A nanobody against a bacterial DUF402 protein

The target was a bacterial protein containing a DUF402 domain, and the sequence used may represent only one domain of it.

Target sequence: MKILEIKRHLNKPDESYLCDLFKRDSDYLVLKYVSEQPGRVASVTFEVGSTTYAYYRAGDGYVLWRMLGPAHDLRGYLFHICRDQVVGEDRVEYLDLLLDIWIDADGRLSILDRDEMEECATKGVLNEQDLVWIARQEQEIIKNRTQIISDFVSILGVSV

Starting nanobody (VHH): QVQLQESGGGLVQAGGSLRLSCAASGNIFSISYMGWYRQAPGKEREFVAGIYRSGLAIYADSVKGRFTISRDNAKNTVYLQMNSLKPEDTAVYYCAVDARVGDSGNILRFYWGQGTQVTVSS

The predicted pose of the binder on its target:
């Protein structure tokens, strides 16, 4: 029932969260997390009691979060560009590559943390292979976001 | 709002060269990443080359050594010099930018160009 979600970082300590298993398939894992602390994504704040549904698939270049407020109101979708995504029996883990894509409740797309990602690139923390990977994942997400989100919503059993 | 206009596409013989340009216009505060992508008929769009504001350039393996990306920040323009062209380079080429818009520049948005056809004949 509980799955450990491990977000690894290039430039700061790893983070972990204990999440509820929502759905498991041979190809993917969906976790549910109810926030015990306030948080923020872009200009959007999240209160205690906010719910996140998180989609994981081994080998994918992103993790996808559907983020709701305490009243289960949609706040948006967050794509974390990553590598080394592993889906295990009792844990998921991935290496965060700094660039995020936020799609708000109105469908507006924003790129997050580009300046921080470019700073890491200049310092050599991200190598050329990482930068090509990031560019490919960014394009994949932007091109296919509507279909990716529709598929995730279908897995969750909510209206599209 | 940002508009992207590609130019420089066309028909060229294998081994030839083309230079693509993409100019960004509109209420632009700044441009971060600029890139070139391509899509051949029946294939998925693929990454070709990208360039960061610092001038750091990255390339797909299939074009390294043949293509050079550059940018002119004063003109908000990105270029792709394509040398030693092969028939497999035939595609619609799209430019893309991450741009901050408006007077405040608070939000970074992604924009695609309309595309320009490149055809390399054998």

Residues are numbered sequentially along each chain, without an antibody numbering scheme. The site combined a strand (target residues 108–111) with a helical surface (within residues 114–143), where nonpolar side chains such as M117, L131 and I142 lay among charged ones such as R114, D115 and E138. The binder met it with both CDR loops and framework.

Binding was never measured, and every structure and outcome here came from a predictive model. Each step applied mutations to the template, the best design up to that point, and was compared with it.

1. The model estimated that Y33R + S54A + R109K greatly diminished binding. In the template, binder Y33 in CDR1 rested against target R114, binder S54 in CDR2 grazed target T122, and binder R109 in CDR3 hydrogen-bonded to target L109 and S110. The variant had no reliable pose. An arginine beside target R114 could have introduced repulsion, but the mutations could not be separated. The starting design remained the template.

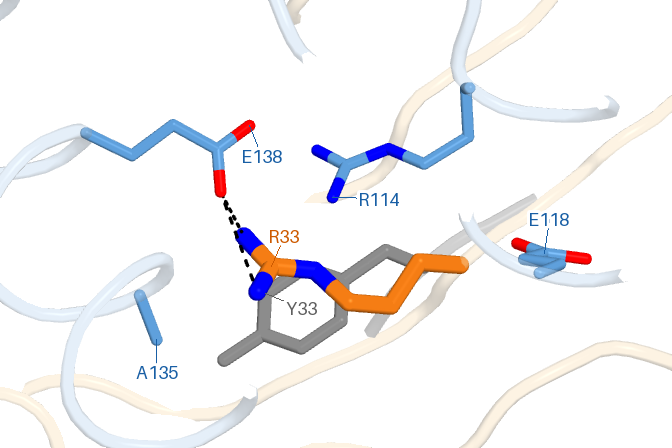
Binder Y33R near target R114, E118, A135 and E138, with the old side chain gray, the new one orange and target residues blue. Each close-up shows one of several predicted models, with close polar atoms joined by dashes; the text follows the consensus of the predictions, so the two can differ.

2. Y33S + Y52L + Y59K was probably a far looser binder than the template and was discarded. In CDR2, binder Y52 had covered target M117, E118 and L131, while Y59 only brushed target E128 and V132. The model could not place the variant with confidence. Removing three aromatic rings, including the one against target R114, plausibly cost too much packing surface.

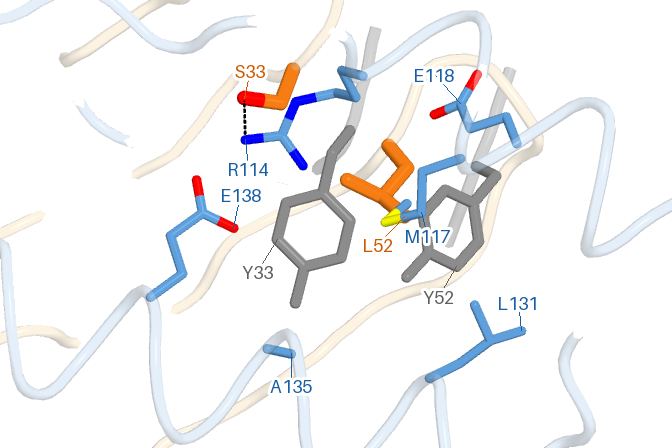
Binder Y52L and Y33S with target R114, M117, E118 and L131.

3. Relative to the template, Y52L + D98F + L108K seemed in the model to strongly disfavor complex formation. In CDR3, binder D98 had formed a salt bridge with target R114, and binder L108 had lain against target I111 and R114. No dependable pose emerged, and the variant was dropped. Besides losing the ring at 52, it removed a countercharge for the target's arginine and put a positive charge nearby; any of these might have hurt.

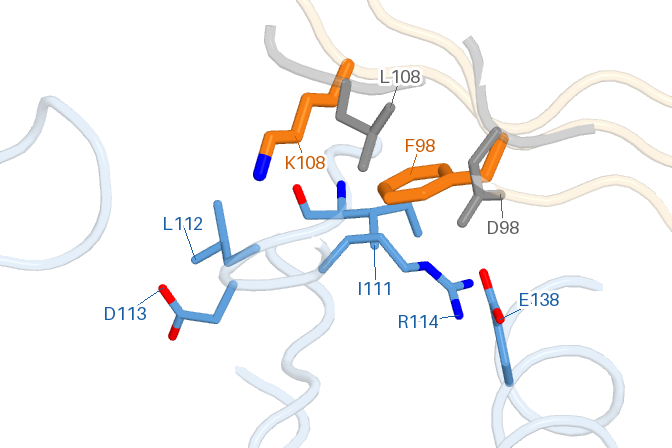
Binder D98F and L108K, laid onto the template's pose, with target I111, D113, R114 and E138.

4. R53K, compared with the template, was predicted to be about equivalent. Binder R53 in CDR2 had only skimmed target D115 and E118, and the lysine still skimmed E118. Exchanging one positive side chain for another apparently mattered little at so marginal a contact. The template stayed as it was.

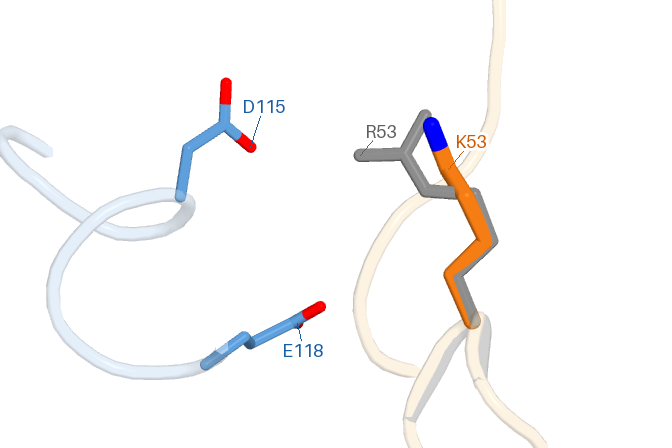
Binder R53K near target D115 and E118.

5. Y52F + D98E + I107V yielded a tighter predicted binder and became the template. Binder F52 covered the same target residues as the tyrosine, suggesting that the hydroxyl was dispensable. Binder E98, one methylene longer than aspartate, kept the salt bridge to target R114 and also reached target I111, though it remained near the like charge of target E138. Binder V107 in CDR3 grazed target S110 as isoleucine had, and binder R53 gained a backbone hydrogen bond with target E118. The gain could not be assigned to any one mutation.

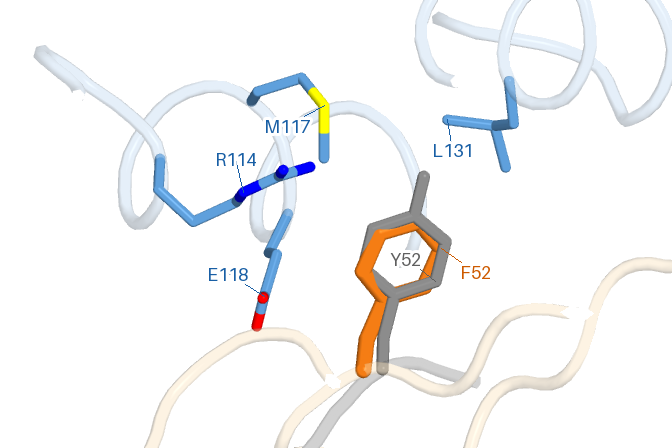
Binder Y52F with target R114, M117, E118 and L131.

6. By the model's estimate, F52Y + E98K + R109Y diminished binding, so it was not kept. Binder Y52 made the same contacts as phenylalanine, and Y109 traded the arginine's hydrogen bonds for packing against target R108 and S110. Binder K98 formed salt bridges with target D113 and E138, but the bridge to target R114 vanished, as did the packing of binder Y33 and L108 against that arginine. New contacts, including a backbone hydrogen bond between binder Y59 and target E128, apparently did not compensate. Losing hold of R114 was a plausible cause, though not an isolated one.

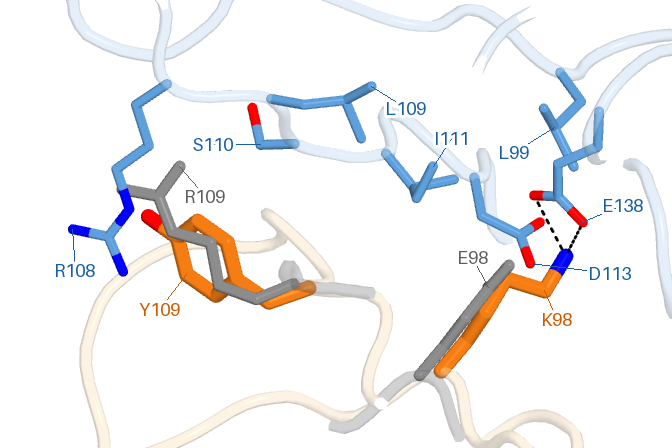
Binder E98K and R109Y with target R108, S110, I111, D113 and E138.

7. Y59P was probably much looser than the template and was set aside. Binder Y59 had made only glancing contact with target E128 and V132, yet the variant could not be positioned reliably. Those contacts hardly explained the loss. Proline lacks a backbone amide hydrogen and restricts backbone angles, so it may have distorted the segment carrying binder I58, which lay against the target.

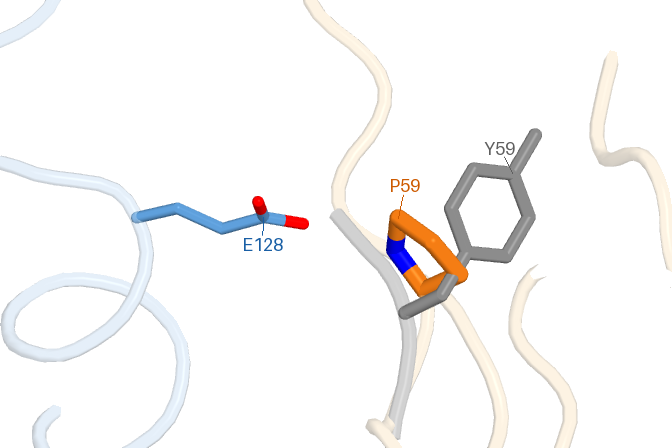
Binder Y59P, laid onto the template's pose, near target E128.

8. Relative to the template, L108F appeared to strongly disfavor the modelled complex and was rejected. Binder residue 108 kept its backbone-to-backbone hydrogen bond with target I111, but its side chain now lay against target R114 and D115 instead of I111 and R114. Binder F110 picked up contact with target E138. The larger, flatter ring presumably could not fit where leucine had, and exchanged a nonpolar partner for a charged one.

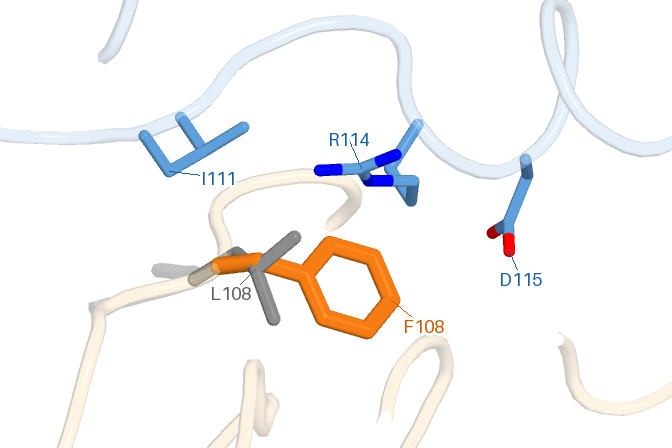
Binder L108F with target I111, R114 and D115.

9. Y33I + F52G + L56P was computed to be far weaker than the template and was not retained. The binder lost the ring against target R114, the ring over target M117 and L131, and the CDR2 leucine that touched target A121. Its pose was uncertain. Lost packing and an altered CDR2 backbone, given the new glycine and proline, were both credible explanations.

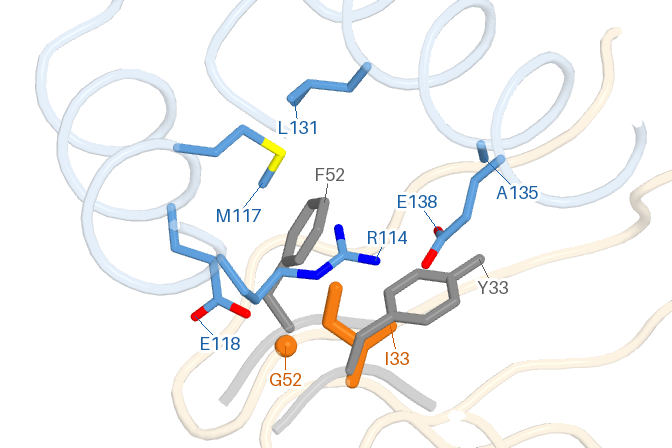
Binder F52G and Y33I, laid onto the template's pose, with target R114, M117, E118 and L131.

10. Y33K + L56Q + F110Y gave a much looser predicted binder, and the template stood. Binder F110 in CDR3 had nestled against target I111 and I142, where a hydroxyl might be poorly accommodated. Glutamine made the binder's contact with target A121 more polar, and lysine put a positive charge where Y33 had met target R114. With no trustworthy pose, these possibilities could not be distinguished.

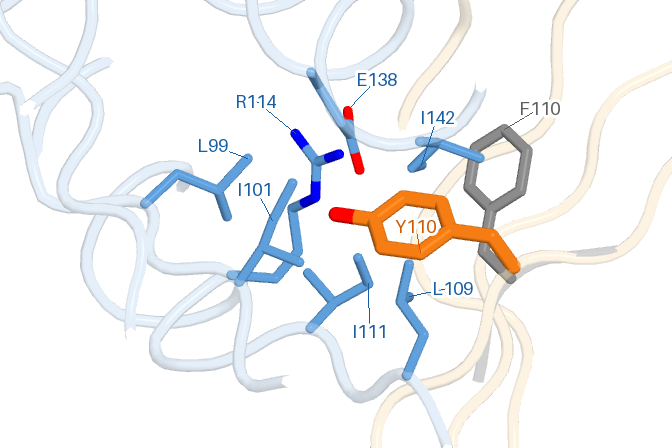
Binder F110Y, laid onto the template's pose, with target L109, I111, E138 and I142.

11. The model estimated that G105P boosted binding, and this variant became the template. Neither glycine nor proline at this CDR3 position of the binder made lasting contact with the target, so direct contacts did not explain the gain. Proline may have stiffened the loop in a shape that presented binder L108 to the target's strand.

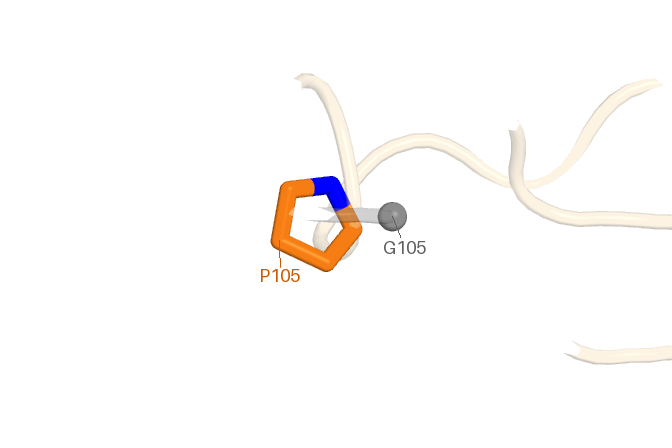
Binder G105P, with no target residue close enough to be drawn.

12. R53K + L56K + R109Y was probably indistinguishable from the template in binding and was not carried forward. Binder K53 kept the backbone hydrogen bond with target E118. Binder K56 still touched target A121 and also reached L131, presumably through its aliphatic stem, while binder I58 lost contact with target V132. Binder Y109 lay along target R108, L109 and S110. Small gains and losses may have cancelled.

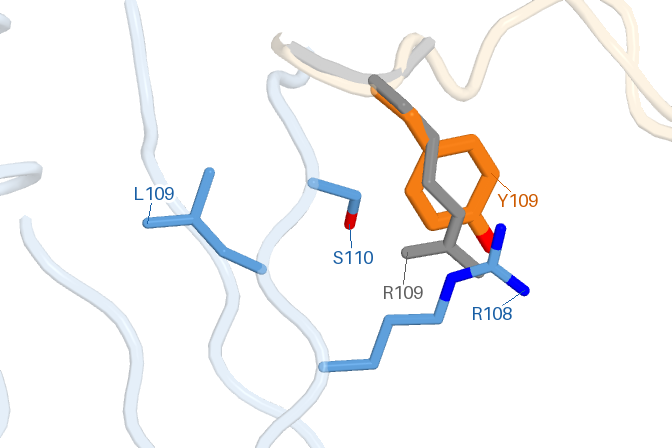
Binder R109Y with target R108, L109 and S110.

13. Relative to the template, F52L + L56K + I58V seemed in the prediction to strongly disfavor complex formation and was abandoned. Binder F52 had spanned target M117, E118, A121 and L131, and binder I58 had met target L131 and V132. The variant found no convincing pose. Since L56K had been tolerated in step 12, suspicion fell on the smaller side chains at 52 and 58, which may have left this largely nonpolar patch underfilled.

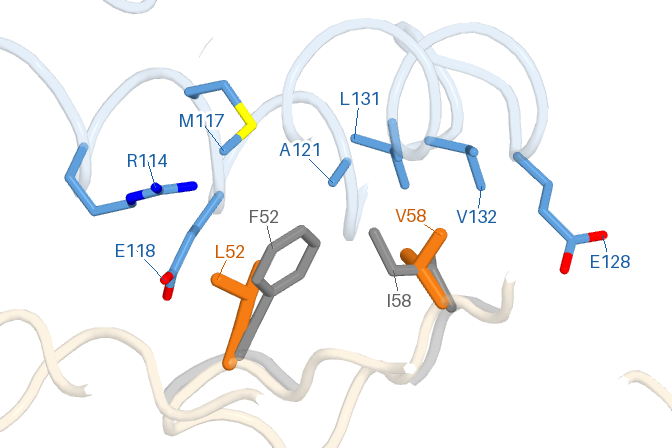
Binder F52L and I58V, laid onto the template's pose, with target M117, E118, A121, L131 and V132.

14. V101L + R109Y + F110L was modelled as roughly equivalent to the template, which was retained. Binder L101 in CDR3 brushed target R108, where valine had made no steady contact, and Y109 again lay on the target's strand. Binder L110 kept contact with target I142 and added L109, suggesting that an aliphatic side chain could serve there. Elsewhere contacts shifted: the backbone hydrogen bond with target E118 passed from binder R53 to S54, and binder F52 reached target R114 while binder L56 left target A121.

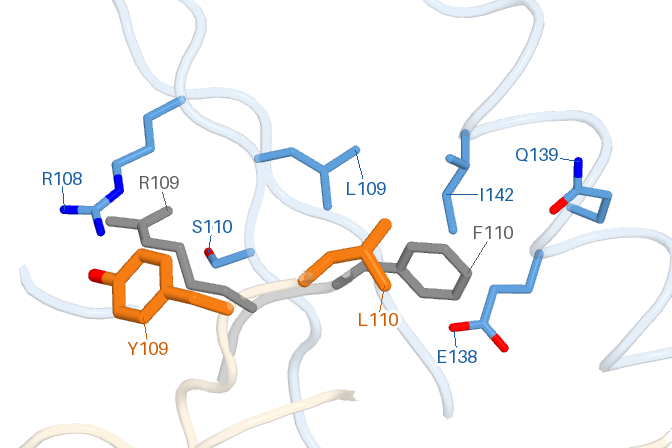
Binder R109Y and F110L with target R108, L109, S110 and I142.

15. R109Y alone yielded a predicted binder about equivalent to the template and was not adopted. Binder R109 had hydrogen-bonded to the backbone of target L109 while sitting near the like charge of target R108. Tyrosine gave up that bond, removed the charge and lay against target R108 and S110, apparently an even trade. This made R109Y an unlikely cause of the loss in step 6.

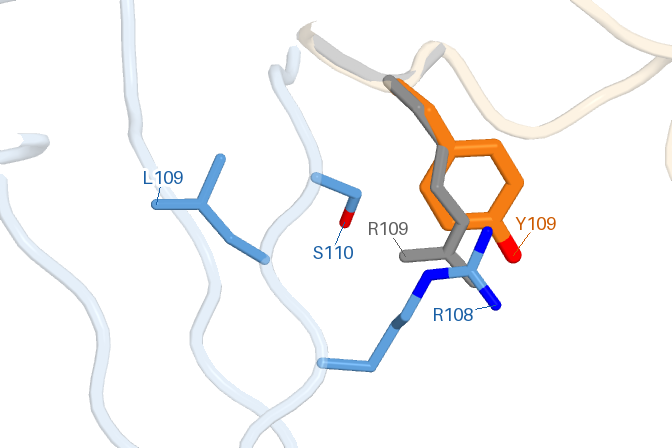
Binder R109Y beside target R108, L109 and S110.

16. The model estimated that F52I + R53T + R109N sharply diminished binding, and the template was kept. No secure pose was found. The binder had given up its ring over target M117 and L131, along with the arginines near target E118 and L109. Each arginine had been replaceable before, though by different residues, so the missing ring was the likeliest but unproven cause.

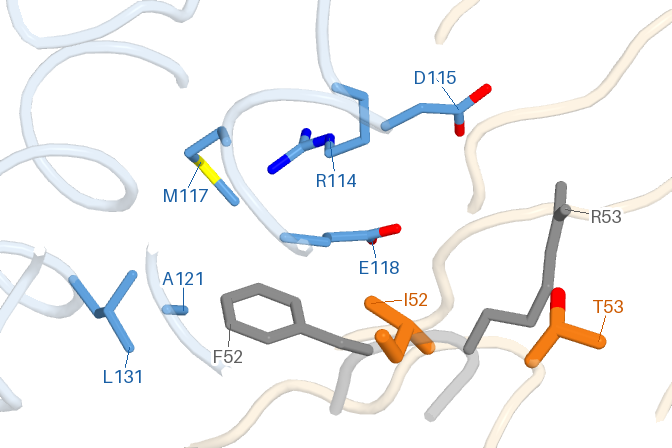
Binder F52I and R53T with target D115, M117, E118, A121 and L131.

The best design overall came from step 11 and differed from the start by Y52F + D98E + G105P + I107V. It was predicted to bind better than the starting nanobody, with a confidently modelled interface.

Final sequence: QVQLQESGGGLVQAGGSLRLSCAASGNIFSISYMGWYRQAPGKEREFVAGIFRSGLAIYADSVKGRFTISRDNAKNTVYLQMNSLKPEDTAVYYCAVEARVGDSPNVLRFYWGQGTQVTVSS

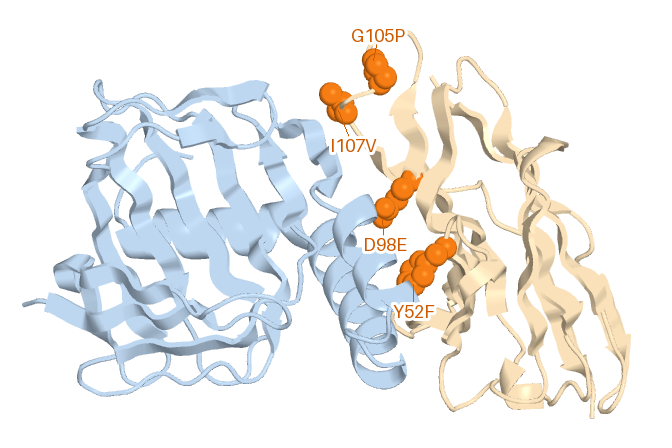
The whole final complex, with the target pale blue, the binder pale orange and the side chains that differ from the start as orange spheres.

The predictions favored a binder that surrounded target R114 with a tyrosine at 33, an acidic residue at 98 and a leucine at 108, whose backbone also paired with target I111. They favored an aromatic ring at binder position 52 over target M117 and L131, a nonpolar side chain at 110 against target I142, and proline at 105 in CDR3. Binder F47 and I58 near target V132, Y37 and W112 on target Q139, and salt bridges from binder E44, K64 and R100 to target K143, E128 and D115 completed the interface, though none was tested alone. Binder positions 53, 56 and 109 accepted some substitution.

The clearest changes to avoid were phenylalanine at binder position 108 and proline at 59, each strongly disfavored on its own. Replacing Y33, putting a nonaromatic residue at 52 or removing the acid at 98 also accompanied poorer predicted binding every time, though always alongside other mutations.